# An antibody Fv against phosphoribosyl-ATP pyrophosphatase

The starting design lies across a helical, glutamate-rich face of phosphoribosyl-ATP pyrophosphatase from Cutibacterium acnes. Its heavy chain (HC) and light chain (LC) cover neighbouring patches. Everything said here about structure and binding rests on computed predictions, not measurements.

Target: MSKTFEELFAELAIKSQTRPAGSGTVEELDRGVHAIGKKIVEEASEVWMAAEHEGNERLAEEICQEIYHLQVMMIKQGLSLDDVYKHL

Starting design: VH: EVQLQESGTELVKPGASVKISCKASGYTFTSYPMHWVKQRPEQGLEWIGYISPKNGGAKYNEKFKVKATLTADQSSSTAYMQLNSLTSEDSAVYFCKRRTRSHRPDDYWGQGTTLTVSS VL: DIELTQSPSSLSASLGGKVTITCKASQDNLVSVGWYQHKPGKGPRLLIHYDSILAPGIPSRFRGSGSGRDYSFSISNLEGGDIATYYCLQKFFGLTFGGGTKLEIK

This is the structural model for those sequences.
Amino acid sequence: MSKTFEELFAELAIKSQTRPAGSGTVEELDRGVHAIGKKIVEEASEVWMAAEHEGNERLAEEICQEIYHLQVMMIKQGLSLDDVYKHL
Amino acid sequence: EVQLQESGTELVKPGASVKISCKASGYTFTSYPMHWVKQRPEQGLEWIGYISPKNGGAKYNEKFKVKATLTADQSSSTAYMQLNSLTSEDSAVYFCKRRTRSHRPDDYWGQGTTLTVSS
Amino acid sequence: DIELTQSPSSLSASLGGKVTITCKASQDNLVSVGWYQHKPGKGPRLLIHYDSILAPGIPSRFRGSGSGRDYSFSISNLEGGDIATYYCLQKFFGLTFGGGTKLEIK
Repeated sequence: MSKTFEELFAELAIKSQTRPAGSGTVEELDRGVHAIGKKIVEEASEVWMAAEHEGNERLAEEICQEIYHLQVMMIKQGLSLDDVYKHL
Repeated sequence: EVQLQESGTELVKPGASVKISCKASGYTFTSYPMHWVKQRPEQGLEWIGYISPKNGGAKYNEKFKVKATLTADQSSSTAYMQLNSLTSEDSAVYFCKRRTRSHRPDDYWGQGTTLTVSS
Repeated sequence: DIELTQSPSSLSASLGGKVTITCKASQDNLVSVGWYQHKPGKGPRLLIHYDSILAPGIPSRFRGSGSGRDYSFSISNLEGGDIATYYCLQKFFGLTFGGGTKLEIK
């Protein structure tokens, strides 16, 4: 089952409120902006490596990971989807 | 069941060349770059570079750019490192290491190849 | 290029004790830090990734922390099997290793 960007964001927003035990999202949110930012930068490098060296299946997976960590930052900082979309 | 099997211990003379192999199994070889790392007891671990089995491209630590040549053979799922103009400073253990993706901490190393350069 | 300055270069400690190793980055814009254990005759073993997250199968007596330029790694309840050299590591396209810390247990 695939998710849209909007569906993933809604899921992460719910996780931030319900705080299920063992959630990697909750752990990352609790570590704060610095830790989330480092992950965003790391995943950008993974996207680049995948594009040049690993193939499109790997590239799609890394793009998905990048989207995920960007959304974790949006949740952490209290941004809505509209806050971001208005700049597209 | 990811395995990286390196070639055996090498004893070589100064000035010669050697080619160390790393045979991969248990995963899609062309989906992961392969790193090479040098280990000396007093100097620790040093990154040499990586090779892309997908397209043959390589990136090197500037320190090793002349010393090492990295290649890969898709048909045998084997990565290679050639070391040229050997000196005693090249005596070390050499590891191959599959690139670890940051969201998956799966970490795979070869067993190491001991290279001894002696006259 | 980022450099990782690890200290101390060697440690001696008692069984059941605790040790702490530090790793200082040359720049503030570092990606995450990992920690490796290396024993002679074996490949290095990942202990900690993403600054503080245990790798699969690693007991919680191993701990990593830090941010910015300053990172630390500790081992509690030391066992004889912990005799090894420990390295901090940054992965960003290539690999950057700290200088290593040899741990001896008396």

Antibody residues carry HC or LC and are numbered sequentially along each chain; unprefixed residues are the target's. HC CDR1 and CDR2 sit around M49, H53 and E54, HC CDR3 reaches E46 and E61, and LC covers the stretch from R31 to M49. Each design modifies the incumbent, the best so far.

## The HC loops and LC CDR3

HC S31 grazes E54, while HC Y50 rests against M49 and hydrogen-bonds to H53. Do HC S31->R and HC Y50->I make the association less stable?

Prediction: Yes, less stable, and the antibody cannot be placed reliably. Losing the tyrosine's ring and hydroxyl may matter, but either mutation could be responsible.

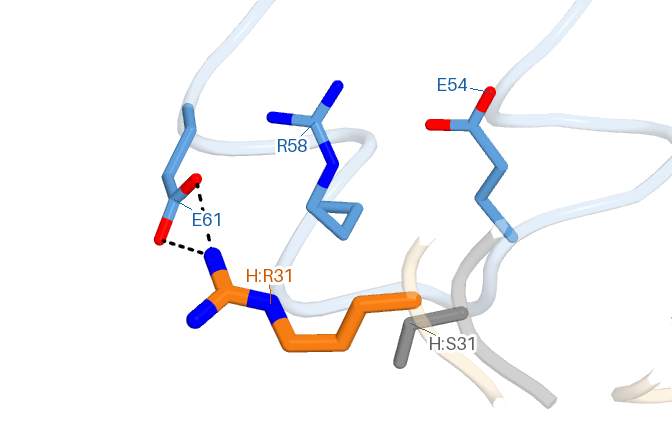
HC S31->R near E54, R58 and E61, with the old side chain gray, the new one orange and target residues blue. The close-ups each come from a single predicted structure, whose polar contacts are dashed; the description keeps to bonds found in a majority of the models.

HC K54 lies against H53 and E54, and HC R104 forms a salt bridge with E61. Does the design with HC K54->R and HC R104->S bind less well than the incumbent?

Prediction: No, about as well. The new arginine also reaches G55, while the serine lets go of E61. That bridge may be dispensable, or its loss offset.

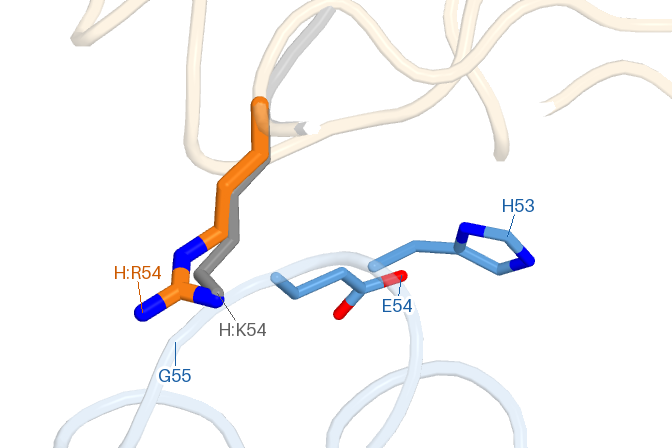
HC K54->R beside H53, E54 and G55.

LC K91 pairs with E46, and LC F93 covers S45, W48 and M49. Is the design with LC K91->G and LC F93->D worse at binding?

Prediction: Yes, worse, with no dependable binding mode. Trading a positive charge and a ring for glycine and an acid probably suits this acidic, partly nonpolar patch poorly.

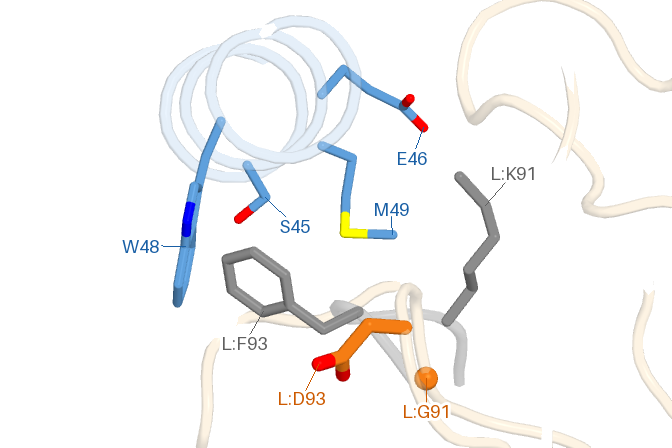
LC F93->D and LC K91->G with S45, E46, W48 and M49.

## Around M49, E54 and R31

HC R99 bridges to E46 and E54 and touches M49; LC I53 brushes E27. Do HC R99->N and LC I53->D destabilize the association?

Prediction: No, it becomes more stable, and this design becomes the incumbent. HC N99 makes no lasting contact, while LC D53 takes over the R31 salt bridge from LC D51. The new charge pair plausibly helps, though the mutations' shares cannot be separated.

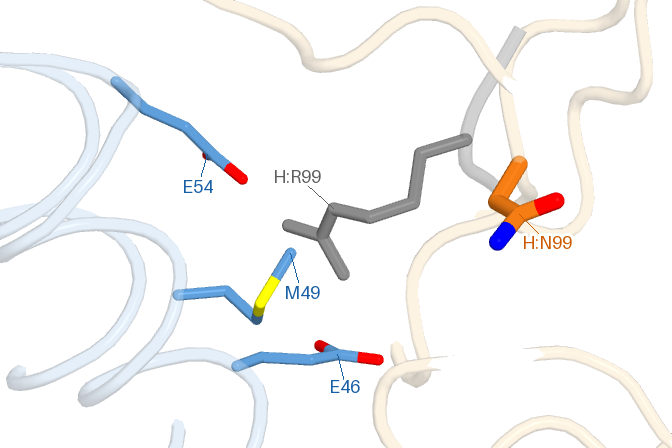
HC R99->N near E46, M49 and E54.

LC F93 sits against S45, W48 and M49. With LC F93->Q, does the design bind less well?

Prediction: No, about as well. Glutamine keeps only M49, suggesting that the ring is not essential.

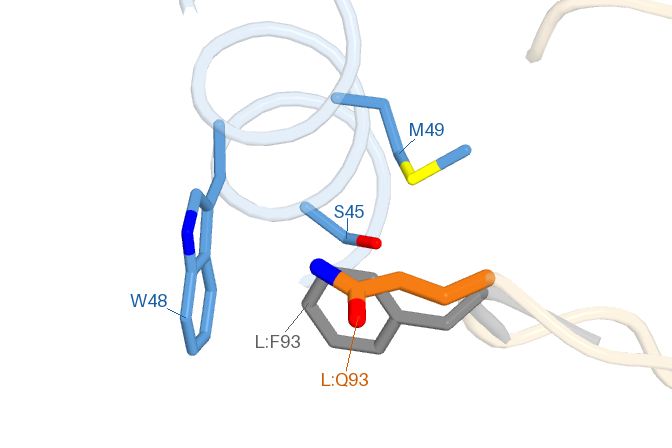
LC F93->Q beside S45, W48 and M49.

HC K54 now lies along H53, E54 and G55. Is the HC K54->L design worse at binding?

Prediction: No, it is better, and the leucine is kept. It retains H53 and E54. Lysine made no salt bridge here, so a compact nonpolar side chain may serve better than a long charged one.

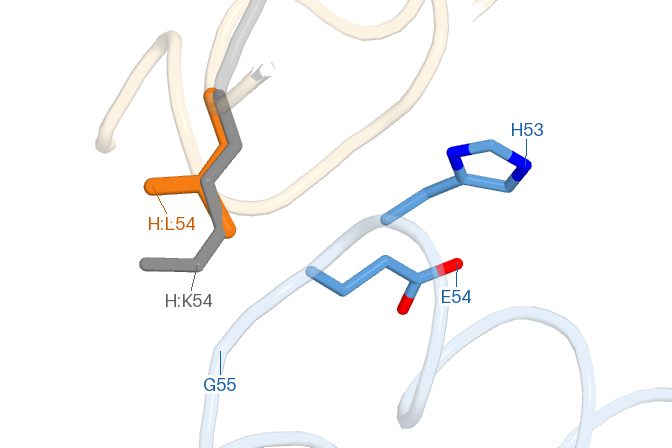
HC K54->L beside H53, E54 and G55.

HC L54 touches H53 and E54, and HC R104 pairs with E61. Do HC L54->I and HC R104->K make the association less stable?

Prediction: Yes, less stable. Lysine preserves the E61 bridge, but isoleucine loses E54, and HC R101 gives up E54 and gains E61. Isoleucine's earlier branching may fit poorly, though neither mutation is tested alone.

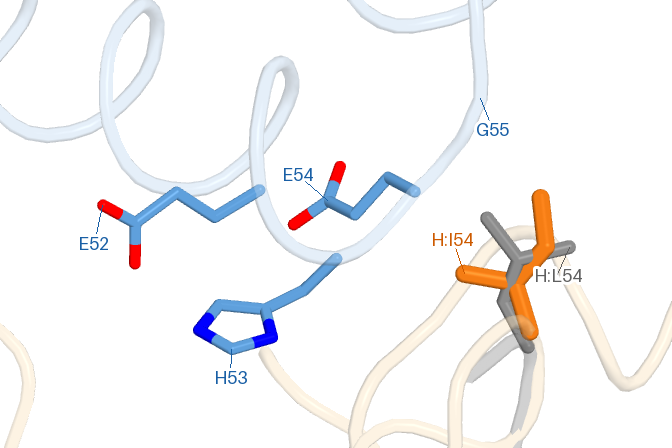
HC L54->I near E52, H53, E54 and G55.

## HC CDR3 and the CDR2 loops

HC R101 touches E46 and bridges to E54 and E62, but sits close to the similarly charged R58. Does the HC R101->Y design bind less well?

Prediction: No, it binds better and becomes the incumbent. Tyrosine lies against E46, E54 and R58 and hydrogen-bonds to E54. A neutral ring probably suits this mixed-charge patch by filling it without repelling R58.

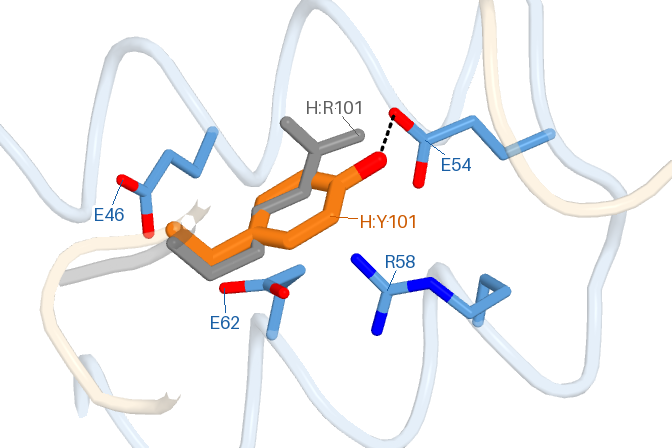
HC R101->Y among E46, E54, R58 and E62.

HC Y50 contacts M49 and H53, hydrogen-bonding to the latter. Is the HC Y50->H design worse at binding?

Prediction: Yes, worse. Histidine keeps M49 but loses H53, probably because it lacks tyrosine's reach.

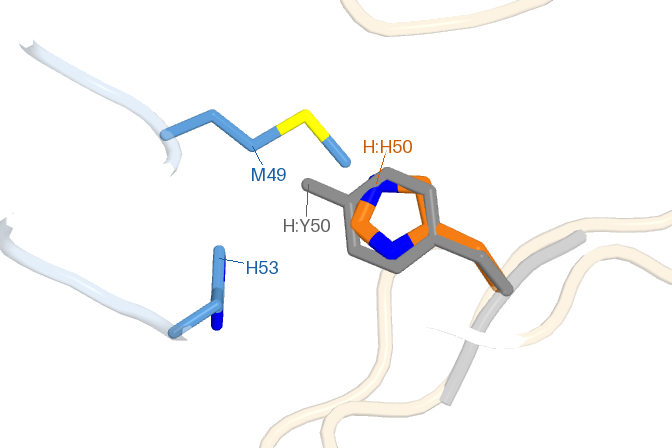
HC Y50->H beside M49 and H53.

LC D53 forms a salt bridge with R31. Does LC D53->L make the association less stable?

Prediction: Yes, it does. Leucine leans on E27 instead. This lone mutation supports the value of an acid opposite R31.

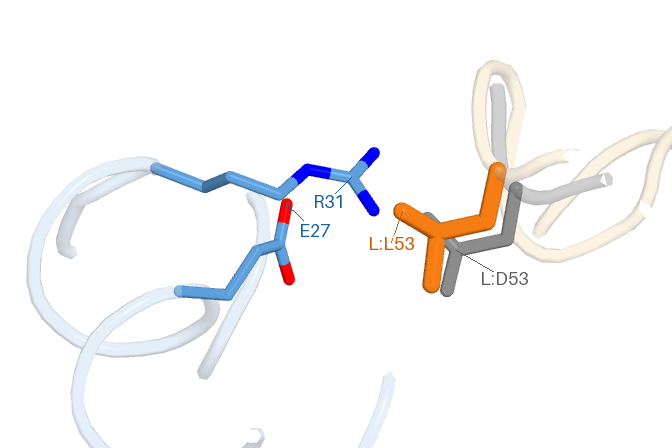
LC D53->L near E27 and R31.

HC T100 only skims E46. Does the HC T100->H design bind less well?

Prediction: No, about as well. Histidine finds no regular partner, and gains and losses at other residues seem to cancel.

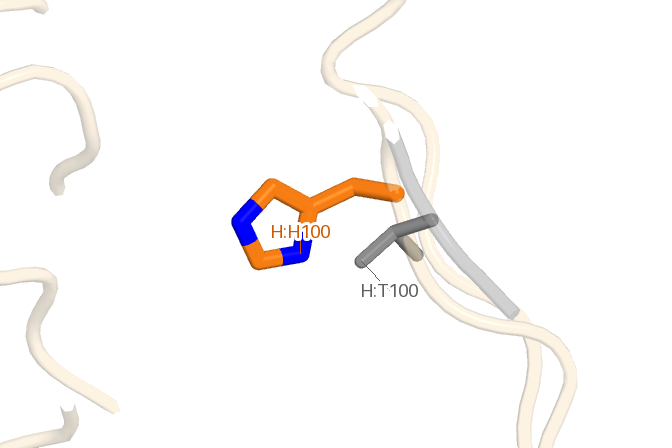
HC T100->H, with no target residue close enough to draw.

## Around K38 and the CDR1 loops

HC N99 now touches M49, and LC D51 pairs with K38. Is the design with HC N99->D and LC D51->F worse at binding?

Prediction: Yes, far worse, and no reliable complex emerges. One mutation puts an acid near E46 and E54, and the other removes K38's charge partner; either could be costly.

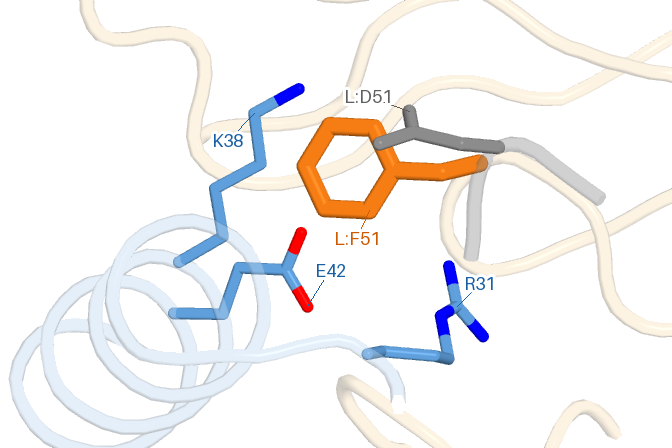
LC D51->F, overlaid on the earlier design's pose, with R31, K38 and E42.

HC T30 grazes H53 and E54, while HC P33 rests on M49 and E54. Do HC T30->K and HC P33->E destabilize the association?

Prediction: Yes, greatly. The lysine hardly engages, the glutamate sits close to E54, and HC Y50 loses its hydrogen bond to H53. Repulsion between the acids is a likely contributor.

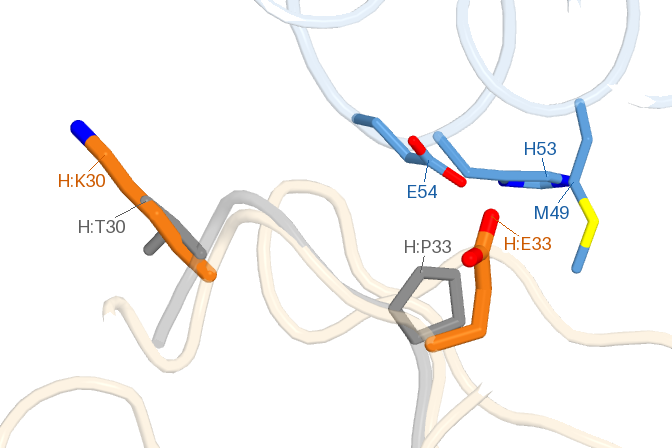
HC P33->E and HC T30->K near M49, H53 and E54.

LC N29 just reaches K38, and LC G94 has no consistent contact. Does the design with LC N29->L and LC G94->T bind less well?

Prediction: No, it binds better, and both mutations are carried forward. Neither gains a contact. LC K91 regains E46 and LC F92 regains V41, but that also happens with HC T100->H, so the contacts leave this gain unexplained.

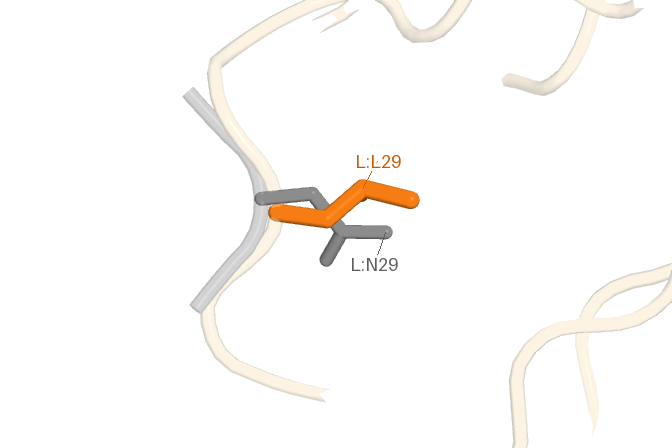
LC N29->L, with no target residue close enough to draw.

## Along the helix from A35 to E46

LC F92 lies against V41 and S45. Is the LC F92->L design worse at binding?

Prediction: No, the two are comparable. Leucine only brushes S45, and the LC K91 bridge to E46 lapses, so these contacts may contribute little.

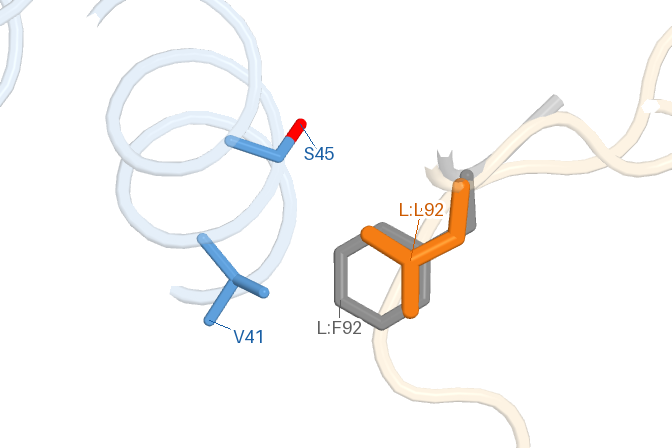
LC F92->L beside V41 and S45.

HC S31 touches R58. HC S102 touches E42 and hydrogen-bonds to E43 and E46, and through its backbone to K39 and E46. Do HC S31->F and HC S102->A make the association less stable?

Prediction: No, stability is about the same. Phenylalanine meets E57 and R58, while alanine keeps only the backbone bonds. Those may be enough, or the ring may compensate.

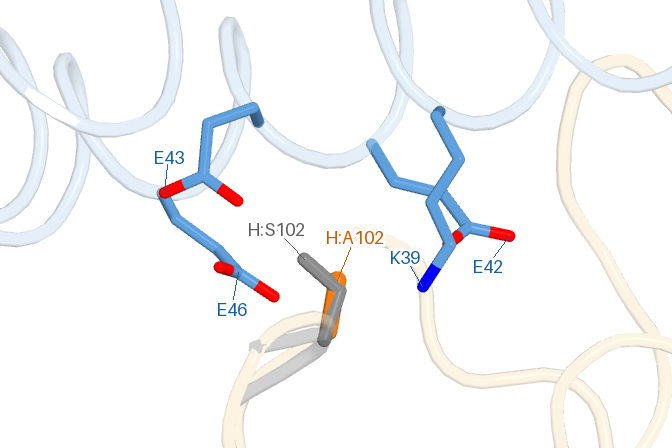
HC S102->A with K39, E42, E43 and E46.

LC Y50 lies across R31, A35 and K39, hydrogen-bonding to R31 and the A35 backbone. Does the LC Y50->D design bind less well?

Prediction: Yes, less well. Aspartate bridges to K39 but abandons R31 and A35 and sits near E42. The bridge apparently cannot repay the lost ring and added repulsion.

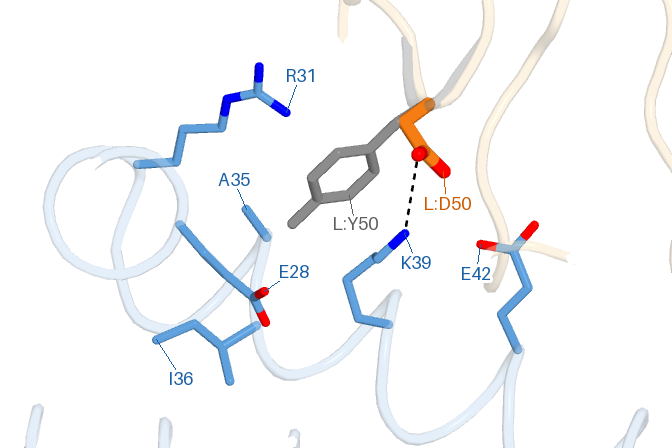
LC Y50->D among E28, R31, A35, I36, K39 and E42.

## What the target asks of a binder

The best design carries HC K54->L, HC R99->N, HC R101->Y, LC N29->L, LC I53->D and LC G94->T. It is predicted to bind far better than the start, with a confidently modelled interface.

Final design: VH: EVQLQESGTELVKPGASVKISCKASGYTFTSYPMHWVKQRPEQGLEWIGYISPLNGGAKYNEKFKVKATLTADQSSSTAYMQLNSLTSEDSAVYFCKRNTYSHRPDDYWGQGTTLTVSS VL: DIELTQSPSSLSASLGGKVTITCKASQDLLVSVGWYQHKPGKGPRLLIHYDSDLAPGIPSRFRGSGSGRDYSFSISNLEGGDIATYYCLQKFFTLTFGGGTKLEIK

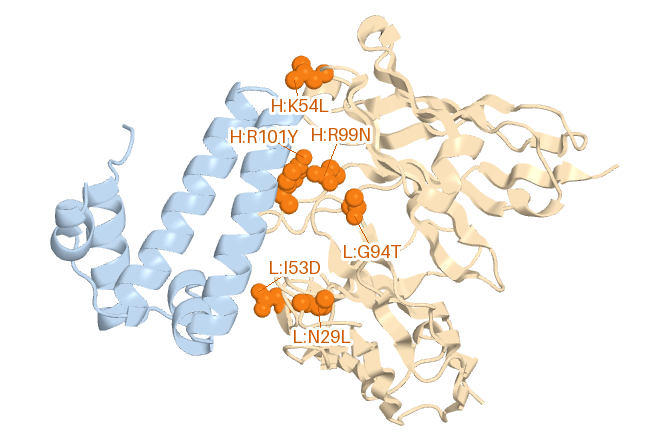
The whole final complex, with the target pale blue, the binder pale orange and side chains that differ from the start as orange spheres.

The predictions favor tyrosines that combine packing with hydrogen bonding: HC Y50 at M49 and H53, HC Y101 between E46, E54 and R58, and LC Y50 across R31, A35 and K39. They also favor nonpolar HC L54 against H53 and E54, and acidic LC D53 opposite R31. LC D51 opposite K38 looks worth keeping, though it is never changed alone. LC F92, LC F93 and HC T100 each tolerate the lone substitution tried.

Despite the many glutamates, positive charge is not always preferred: neutral replacements at HC positions 54 and 101 improve predicted binding. The models argue against shrinking HC Y50 or LC Y50, leaving R31 without an acidic partner, and placing acids beside E42 or E54.